Fitting a minibinder to a competence-damage inducible protein

The surface covered by this binder is an exposed beta strand and a neighbouring helix of the competence-damage inducible protein from Microbacteriaceae. The binder has 84 residues. All structures here are computed, and every effect on binding is judged from those predictions rather than measured.

The target sequence: MTSELIQRLTQRGMTVAVAESLTGGLLAARLTEVPGASAVFRGGIVAYATDLKHELLGIDSALLEQRGPVDSKVAKLMAVGIANKLSADIGLATTGVAGPDSQGGAEVGTVFIACVGQGSETVEEHHFEGTRNEIRALTVQAALALLARHIN

The starting binder: HHHYYSDYLIYMYYKEENGKYFYKIIIDDIDKEKGKNKIKFEEESNKKKSEEEIIKLAKEVAKDYAKIYDGENYEKSIFYFYFF

A model of the two together, with the target as the first chain:
């Protein structure tokens, strides 16, 4: 799956950058496991702390204060921010609650995944069940599936 | 009482506004007592999709996530599609 995704990106001459929160670098790691990923993968940022979403990705601090880091608009802006910062055609972002504790008003397993570029912006809201590690892994799988559909 | 899989309700919405096209797909687990995965997909695009393309997208989204959650039993799931 991931190697086919890298091949398709290469074929289309598209680049991708990732902004991660709850997945902590797992999404970038999954993409870089594929030989030849450097042709299409620009890089990524783990904007784990909420204030780093402002500092590194340019999301308005007032918005982060009002909505918190686990939010559909925040996820979309993370994807826009990383694409702009790293000069990628496609931005892909993950934010959510892996647990075991809830965060703000969001329950464990609440995840937003965003993909932007090429004339569209998509956000998916998920409510996964599982352990912390399972939720993080499901988020990576869902993000890769979203990216694949985005460039389909 | 519980199978390794669920049946799903798929709601599809679309509208056009000022040259932009908005698509929403909601995938809802019929057995909500178990807290099965619920998905809300929202896309804003500068490209119009036909109804056939929206149905195809909804099927792809539903299949991807039913497979992730239900594993090999996802083929037993029934998907009920509704346009709005």
């Amino acid at each position: 799956m991931t190697s086919e995704l890298i091949q398709r990106l290469t074929q289309r001459g598209m680049t991708v950058a990732v902004a991660e929160s709850l997945t902590g670098g797992l999404l970038a790691a999954r993409l870089t496991e594929v030989p030849g990923a450097s042709a299409v993968f620009r890089g990524g940022i783990v904007a784990y702390a909420t204030d780093l979403k402002h500092e590194l990705l340019g999301i308005d601090s007032a918005l982060l204060e009002q909505r918190g880091p686990v939010d559909s608009k925040v996820a979309k802006l993370m994807a826009v921010g990383i694409a702009n910062k790293l000069s990628a055609d496609i931005g892909l972002a993950t934010t959510g609650v892996a647990g075991p504790d809830s965060q703000g008003g969001a329950e464990v397993g609440t995840v937003f995944i965003a993909c932007v570029g090429q004339g569209s912006e998509t956000v998916e809201e998920h409510h996964f069940e599982g352990t912390r590690n399972e939720i993080r892994a499901l988020t990576v799988q869902a993000a890769l599936a979203l990216l694949a559909r985005h460039i389909n | 009482h519980h199978h390794y899989y669920s049946d799903y309700l798929i709601y599809m919405y679309y509208k056009e506004e000022n040259g932009k096209y908005f698509y929403k797909i909601i995938i809802d687990d019929i057995d909500k007592e178990k807290g099965k995965n619920k998905i809300k997909f929202e896309e804003e695009s500068n490209k119009k999709k036909s109804e056939e393309e929206i149905i195809k997208l909804a099927k792809e989204v539903a299949k991807d996530y039913a497979k992730i959650y239900d594993g090999e039993n996802y083929e037993k799931s029934i998907f009920y599609f509704y346009f709005f």

At the start, the binder's third strand pairs with the target's strand, with backbone hydrogen bonds from binder K40, E42 and E44 to target E125, V123 and E121. The binder's helix meets target L138 and R149. Each variant is made from, and compared with, the best design so far.

What does I to T at position 68, in the binder's helix, do? It is predicted to be very damaging. I68 rests against target L138, and with threonine the model finds no reliable binding arrangement. A smaller, polar side chain probably makes a poor partner for leucine.

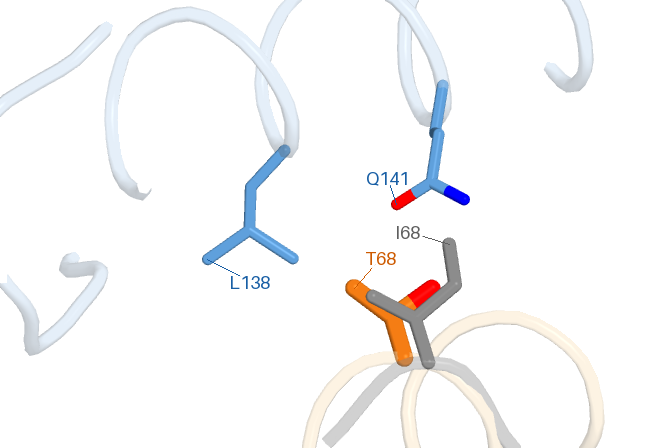
I to T at position 68, overlaid on the earlier pose, with the old side chain gray, the new one orange, and target L138 and Q141 blue. In every panel, a dashed line is a polar contact in that particular model; the discussion ignores those that don't recur across predictions.

How does the third strand take K to Y at position 38 with S to A at position 45? The predicted effect is strongly negative. K38 only grazes target E125 and H127, and S45 grazes target G119 and S120. Such light contacts do not explain the result.

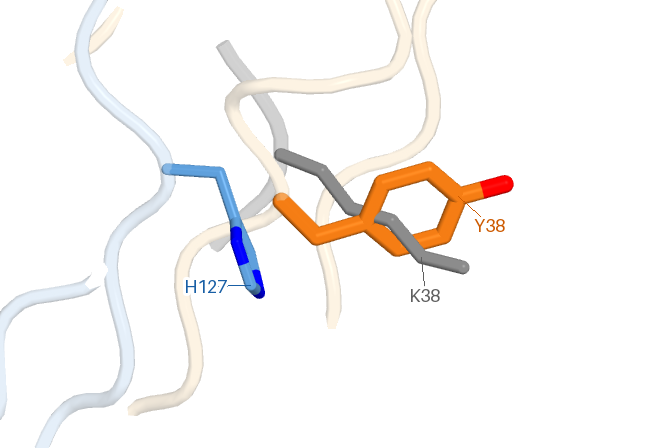
K to Y at position 38 near target H127, overlaid on the earlier pose.

What about K to I at position 40 with V to A at position 61? This variant is far less likely to bind, by the model. Isoleucine could keep the backbone bond to target E125 but cannot complement its charge, while alanine offers target R149 less surface than valine does. Either loss could matter.

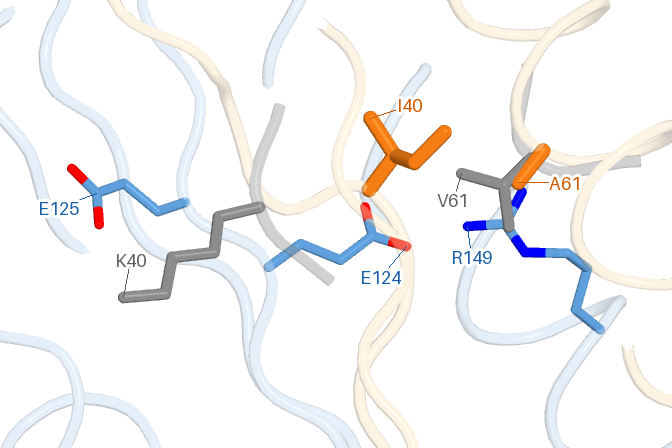
K to I at position 40 and V to A at position 61, superimposed near target E124, E125 and R149.

What follows from K to S at position 38 and, in the helix, Y to D at position 65? The pair is predicted to be very harmful. K38 touches the target lightly and Y65 has no consistent contact at this stage, so the cause is unclear.

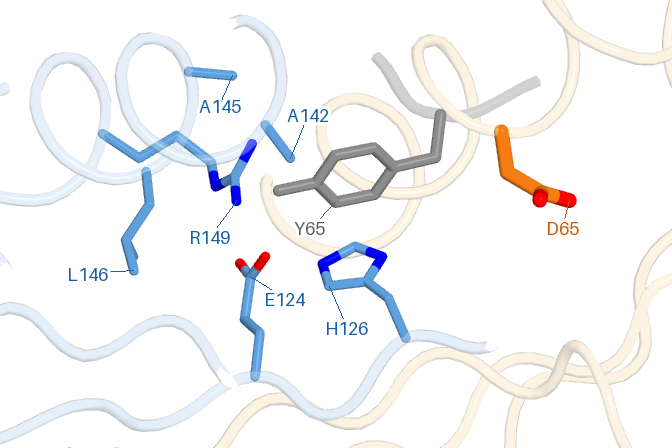
Y to D at position 65, superimposed near target E124, H126, A142 and R149.

How does Y to K at position 65 fare alongside I to N at position 39? Again the predicted effect is strongly negative. I39 lies against target H126, and polar asparagine may serve poorly there, though the loss of tyrosine could also be responsible.

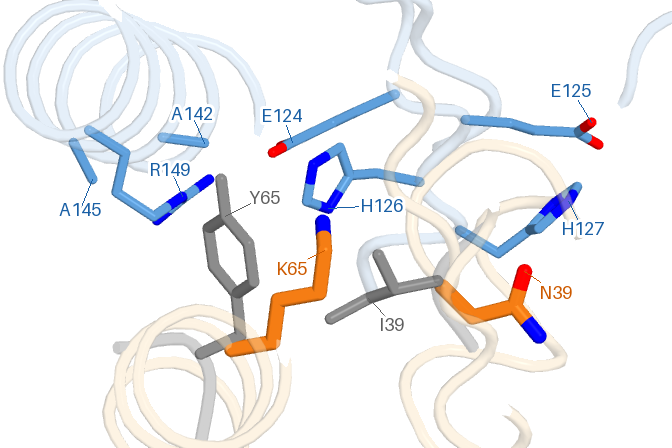
Y to K at position 65 and I to N at position 39, superimposed near target E124, H126 and R149.

And two helix replacements, E to R at position 60 and Y to Q at position 65? Binding becomes much less likely, by the model. E60 only brushes target R149 and N152. Arginine might repel R149, but the recurring loss of binder Y65 also draws suspicion.

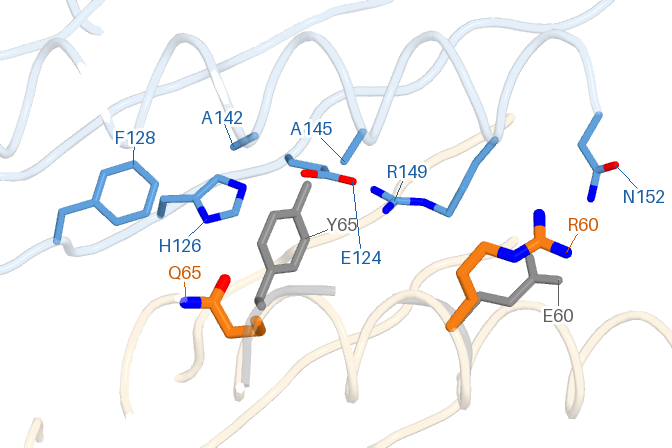
Y to Q at position 65 and E to R at position 60, superimposed near target H126, R149 and N152.

What happens with K to R at position 38 and E to R at position 43? They are predicted to be tolerated, with no clear gain, and are not kept. R38 stays at the fringe. R43 lies against target S120 and T122 as glutamate did and adds a hydrogen bond to T122, while binder S45 gains one to S120. A negative charge at position 43 thus seems unnecessary.

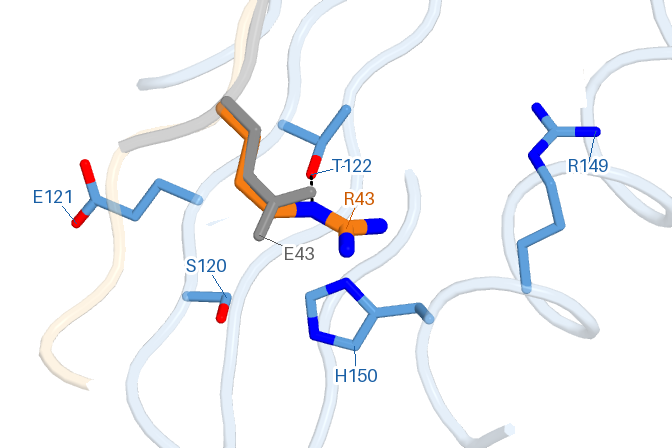
E to R at position 43 with target S120, E121 and T122.

Do K to L at position 34 and K to R at position 36, both in a loop, make a difference? They are predicted to be severely damaging. Neither lysine has a lasting contact with the target, so the interface offers no explanation.

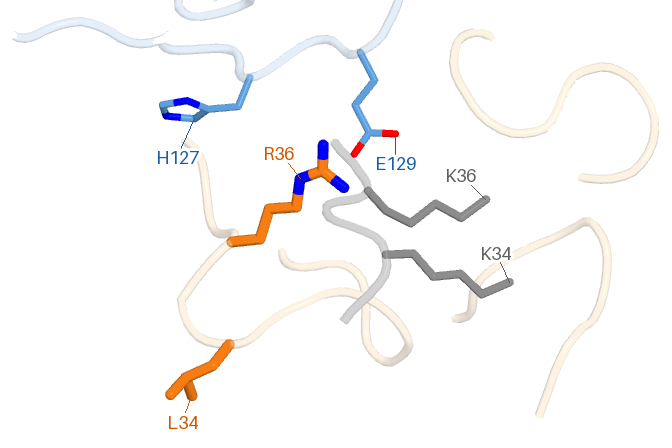
K to L at position 34 and K to R at position 36, superimposed near target H127 and E129.

What of E to A at position 43 with Y to E at position 65? The model makes this variant far less likely to bind. Alanine may be too short to cover target S120 and T122, but binder Y65 is also gone, and the effects cannot be separated.

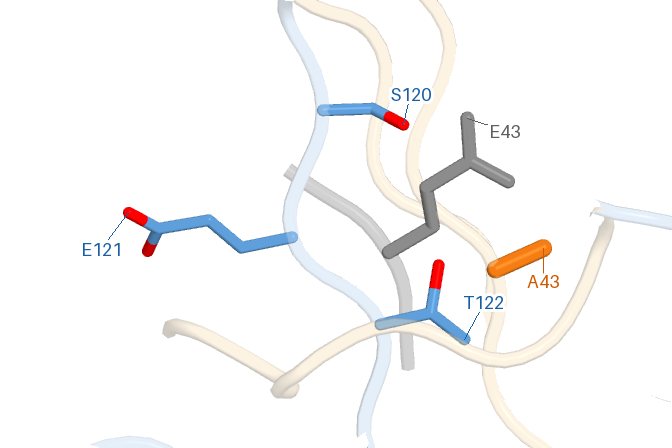
E to A at position 43, overlaid on the earlier pose beside target S120, E121 and T122.

How do K to E at position 36 and Y to F at position 69 fare? Their predicted effect is sharply negative. The loop reverses a charge and the helix loses a hydroxyl, but neither original residue steadily touches the target, leaving the reason open.

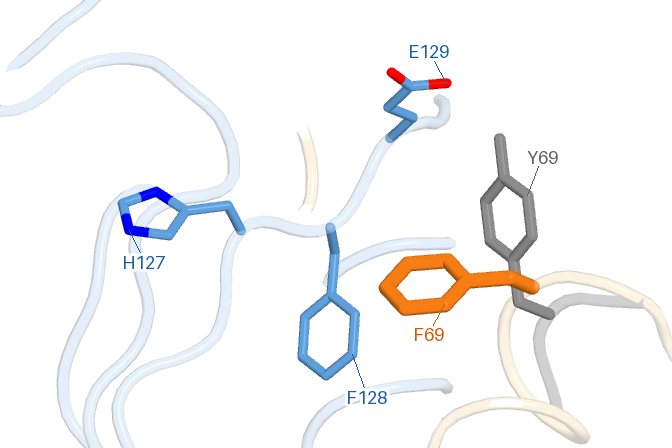
Y to F at position 69, superimposed near target H127, F128 and E129.

What comes of G to K at position 35 with V to D at position 61? The pair is predicted to be harmful, though less so than the earlier setbacks. K35, in the loop, grazes target H127. D61 stays against target R149 and forms a salt bridge with it, but binder D64 loses its own bridge to R149, and binder E43 loses its packing against target S120. The two aspartates may compete for one arginine.

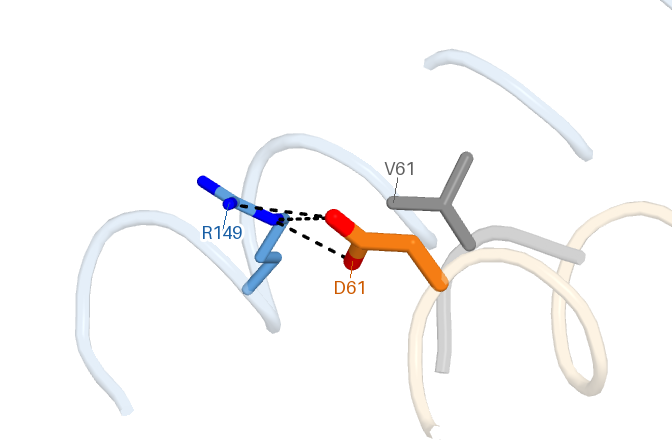
V to D at position 61 with target R149.

What does I to V at position 39 do alone? It is predicted to be advantageous, and this variant replaces the start as the best design so far. Valine sits against target H126 just as isoleucine did. Both are nonpolar, beta-branched residues suited to strands, and the contacts do not reveal why the smaller is preferred.

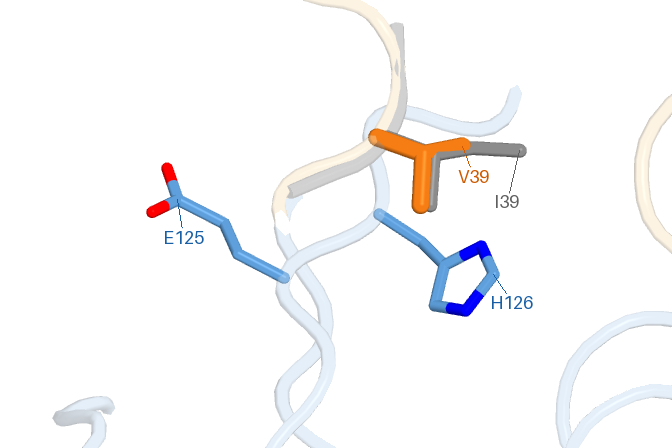
I to V at position 39 with target E125 and H126.

With V39 in place, what about F to K at position 41? The replacement is predicted to be very damaging. F41 lies across target T122 and E124, whereas the lysine variant cannot be placed with confidence. Any attraction to E124 apparently fails to make up for the lost nonpolar surface.

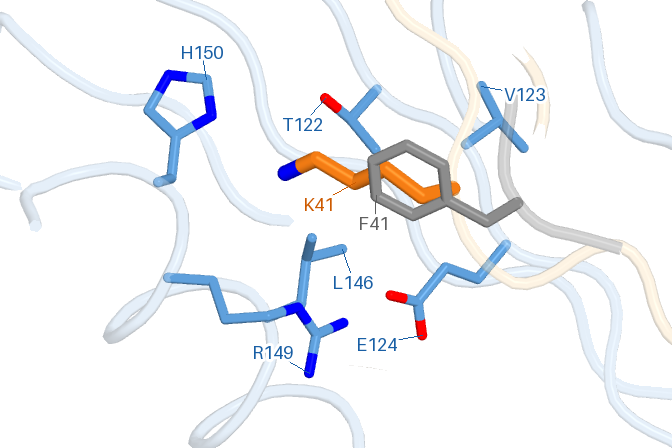
F to K at position 41, superimposed near target T122, E124 and L146.

And F to L at position 41, together with N to V at position 37? The predicted effect is positive, and both are carried forward. L41 preserves the packing against target T122 and E124, so an aromatic ring appears dispensable. V37, in the loop, skims target H127 as asparagine did, and binder Y65 gains a hydrogen bond to the backbone of target A142. Neither replacement can be credited alone.

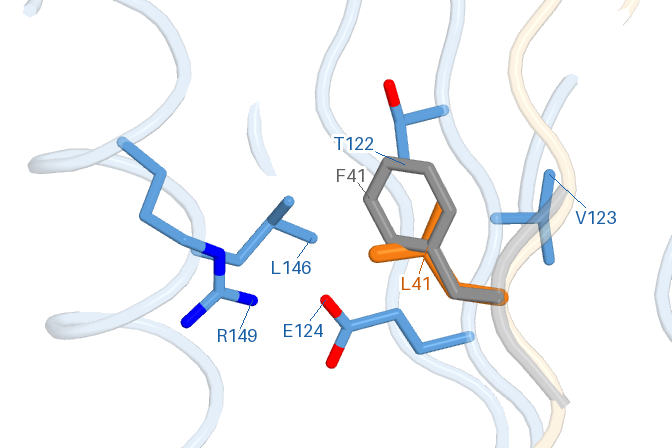
F to L at position 41 with target T122, E124 and L146.

How does this design respond to L to E at position 41 and L to M at position 57? It becomes far less likely to bind, by the model. L57, in the helix, hardly reaches target R149, while glutamate at 41 would put a negative charge beside target E124. That makes position 41 the likelier cause, in keeping with the lysine result, though it is not isolated here.

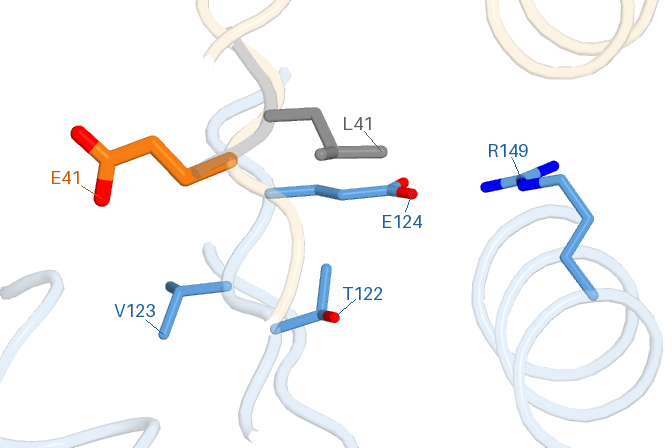
L to E at position 41, superimposed near target T122, E124 and R149.

What does F to Y at position 22, in the second strand, do? It is predicted to be harmless but brings no clear benefit, and is left behind. Neither ring makes steady contact with the target.

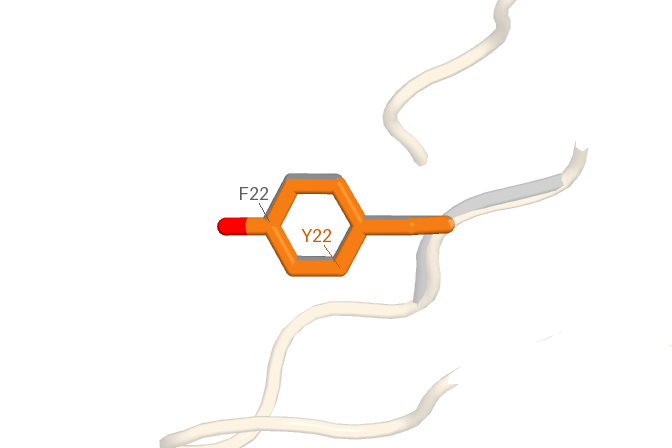
F to Y at position 22, with no target residue near enough to draw.

What about D to R at position 28, in the second strand, with G to P at position 71, in a loop? Together they are predicted to be helpful, and both join the best design so far. Neither position holds a target contact before or after, yet binder K38 gains a hydrogen bond to the backbone of target H127. The benefit may be indirect, through a stiffer loop or altered charge balance.

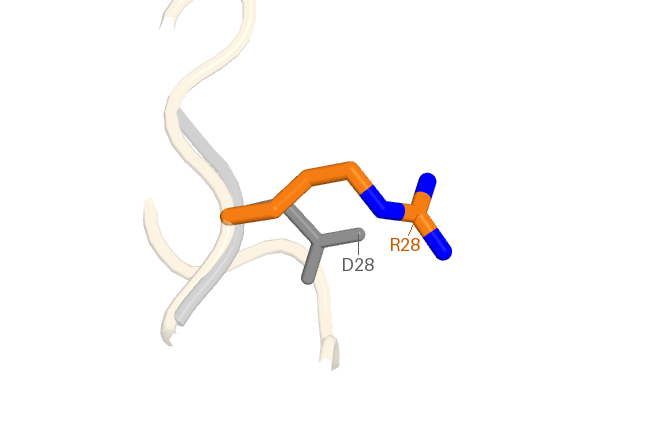
D to R at position 28, with no target residue near enough to draw.

What does E to R at position 60 do by itself? It is predicted to be tolerated, with essentially no change, and is not kept. Where glutamate only brushed the target, arginine leans on target R149 but also nears the like charge of target R8, effects that may cancel. This points toward Y65 as the cause when the two positions changed together, although the surrounding design now differs.

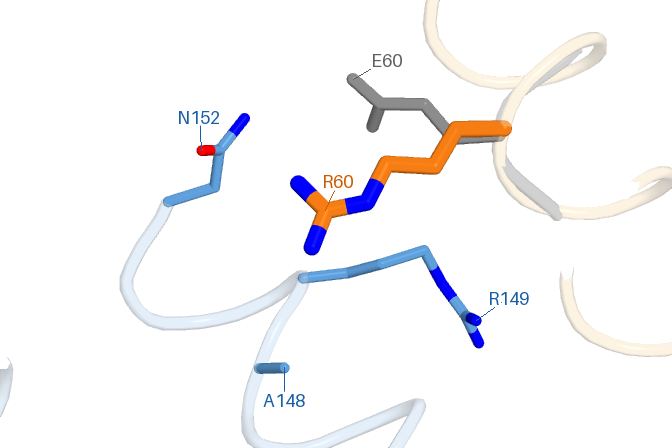
E to R at position 60 with target A148, R149 and N152.

The best design overall has this sequence: HHHYYSDYLIYMYYKEENGKYFYKIIIRDIDKEKGKVKVKLEEESNKKKSEEEIIKLAKEVAKDYAKIYDPENYEKSIFYFYFF

It carries R28, V37, V39, L41 and P71. By the model, it is far more likely to bind than the start, and its interface is predicted with confidence.

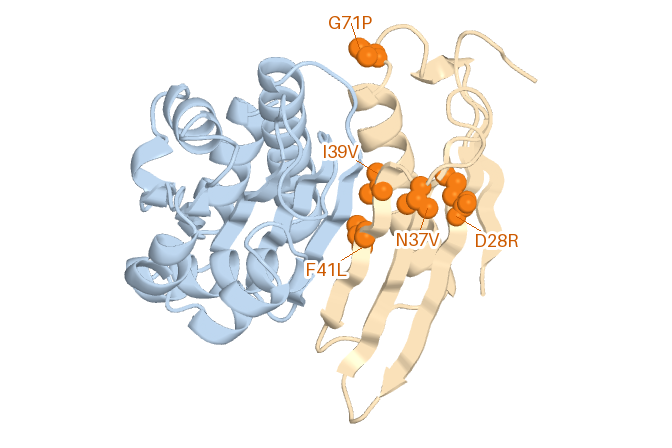
The whole final complex, with the target pale blue, the binder pale orange, and side chains that differ from the start as orange spheres.

For this target, the predictions favor a binder strand whose backbone pairs along the exposed edge, with binder positions 38, 40, 42, 44 and 46 bonding to target H127, E125, V123, E121 and G119. They favor nonpolar side chains at 39 and 41: valine against target H126, and leucine across target T122 and E124. Lysine at 40 adds a salt bridge to target E125, and a long side chain of either charge appears acceptable at 43.

On the binder's helix, the favored arrangement puts V61 and the acidic D64 against target R149, and the nonpolar I68 against the target helix, at Q141 in the final model. There, binder Y65 nestles among target E124, H126, A142 and R149, while binder Y69 hydrogen bonds to target H126 and rests on F128. Both tyrosines look worth keeping, although neither was replaced alone. The predictions argue against a charge at 41 or a small polar residue at 68 and, less certainly, against a second acid at 61 or changes to the loop lysines at 34 and 36.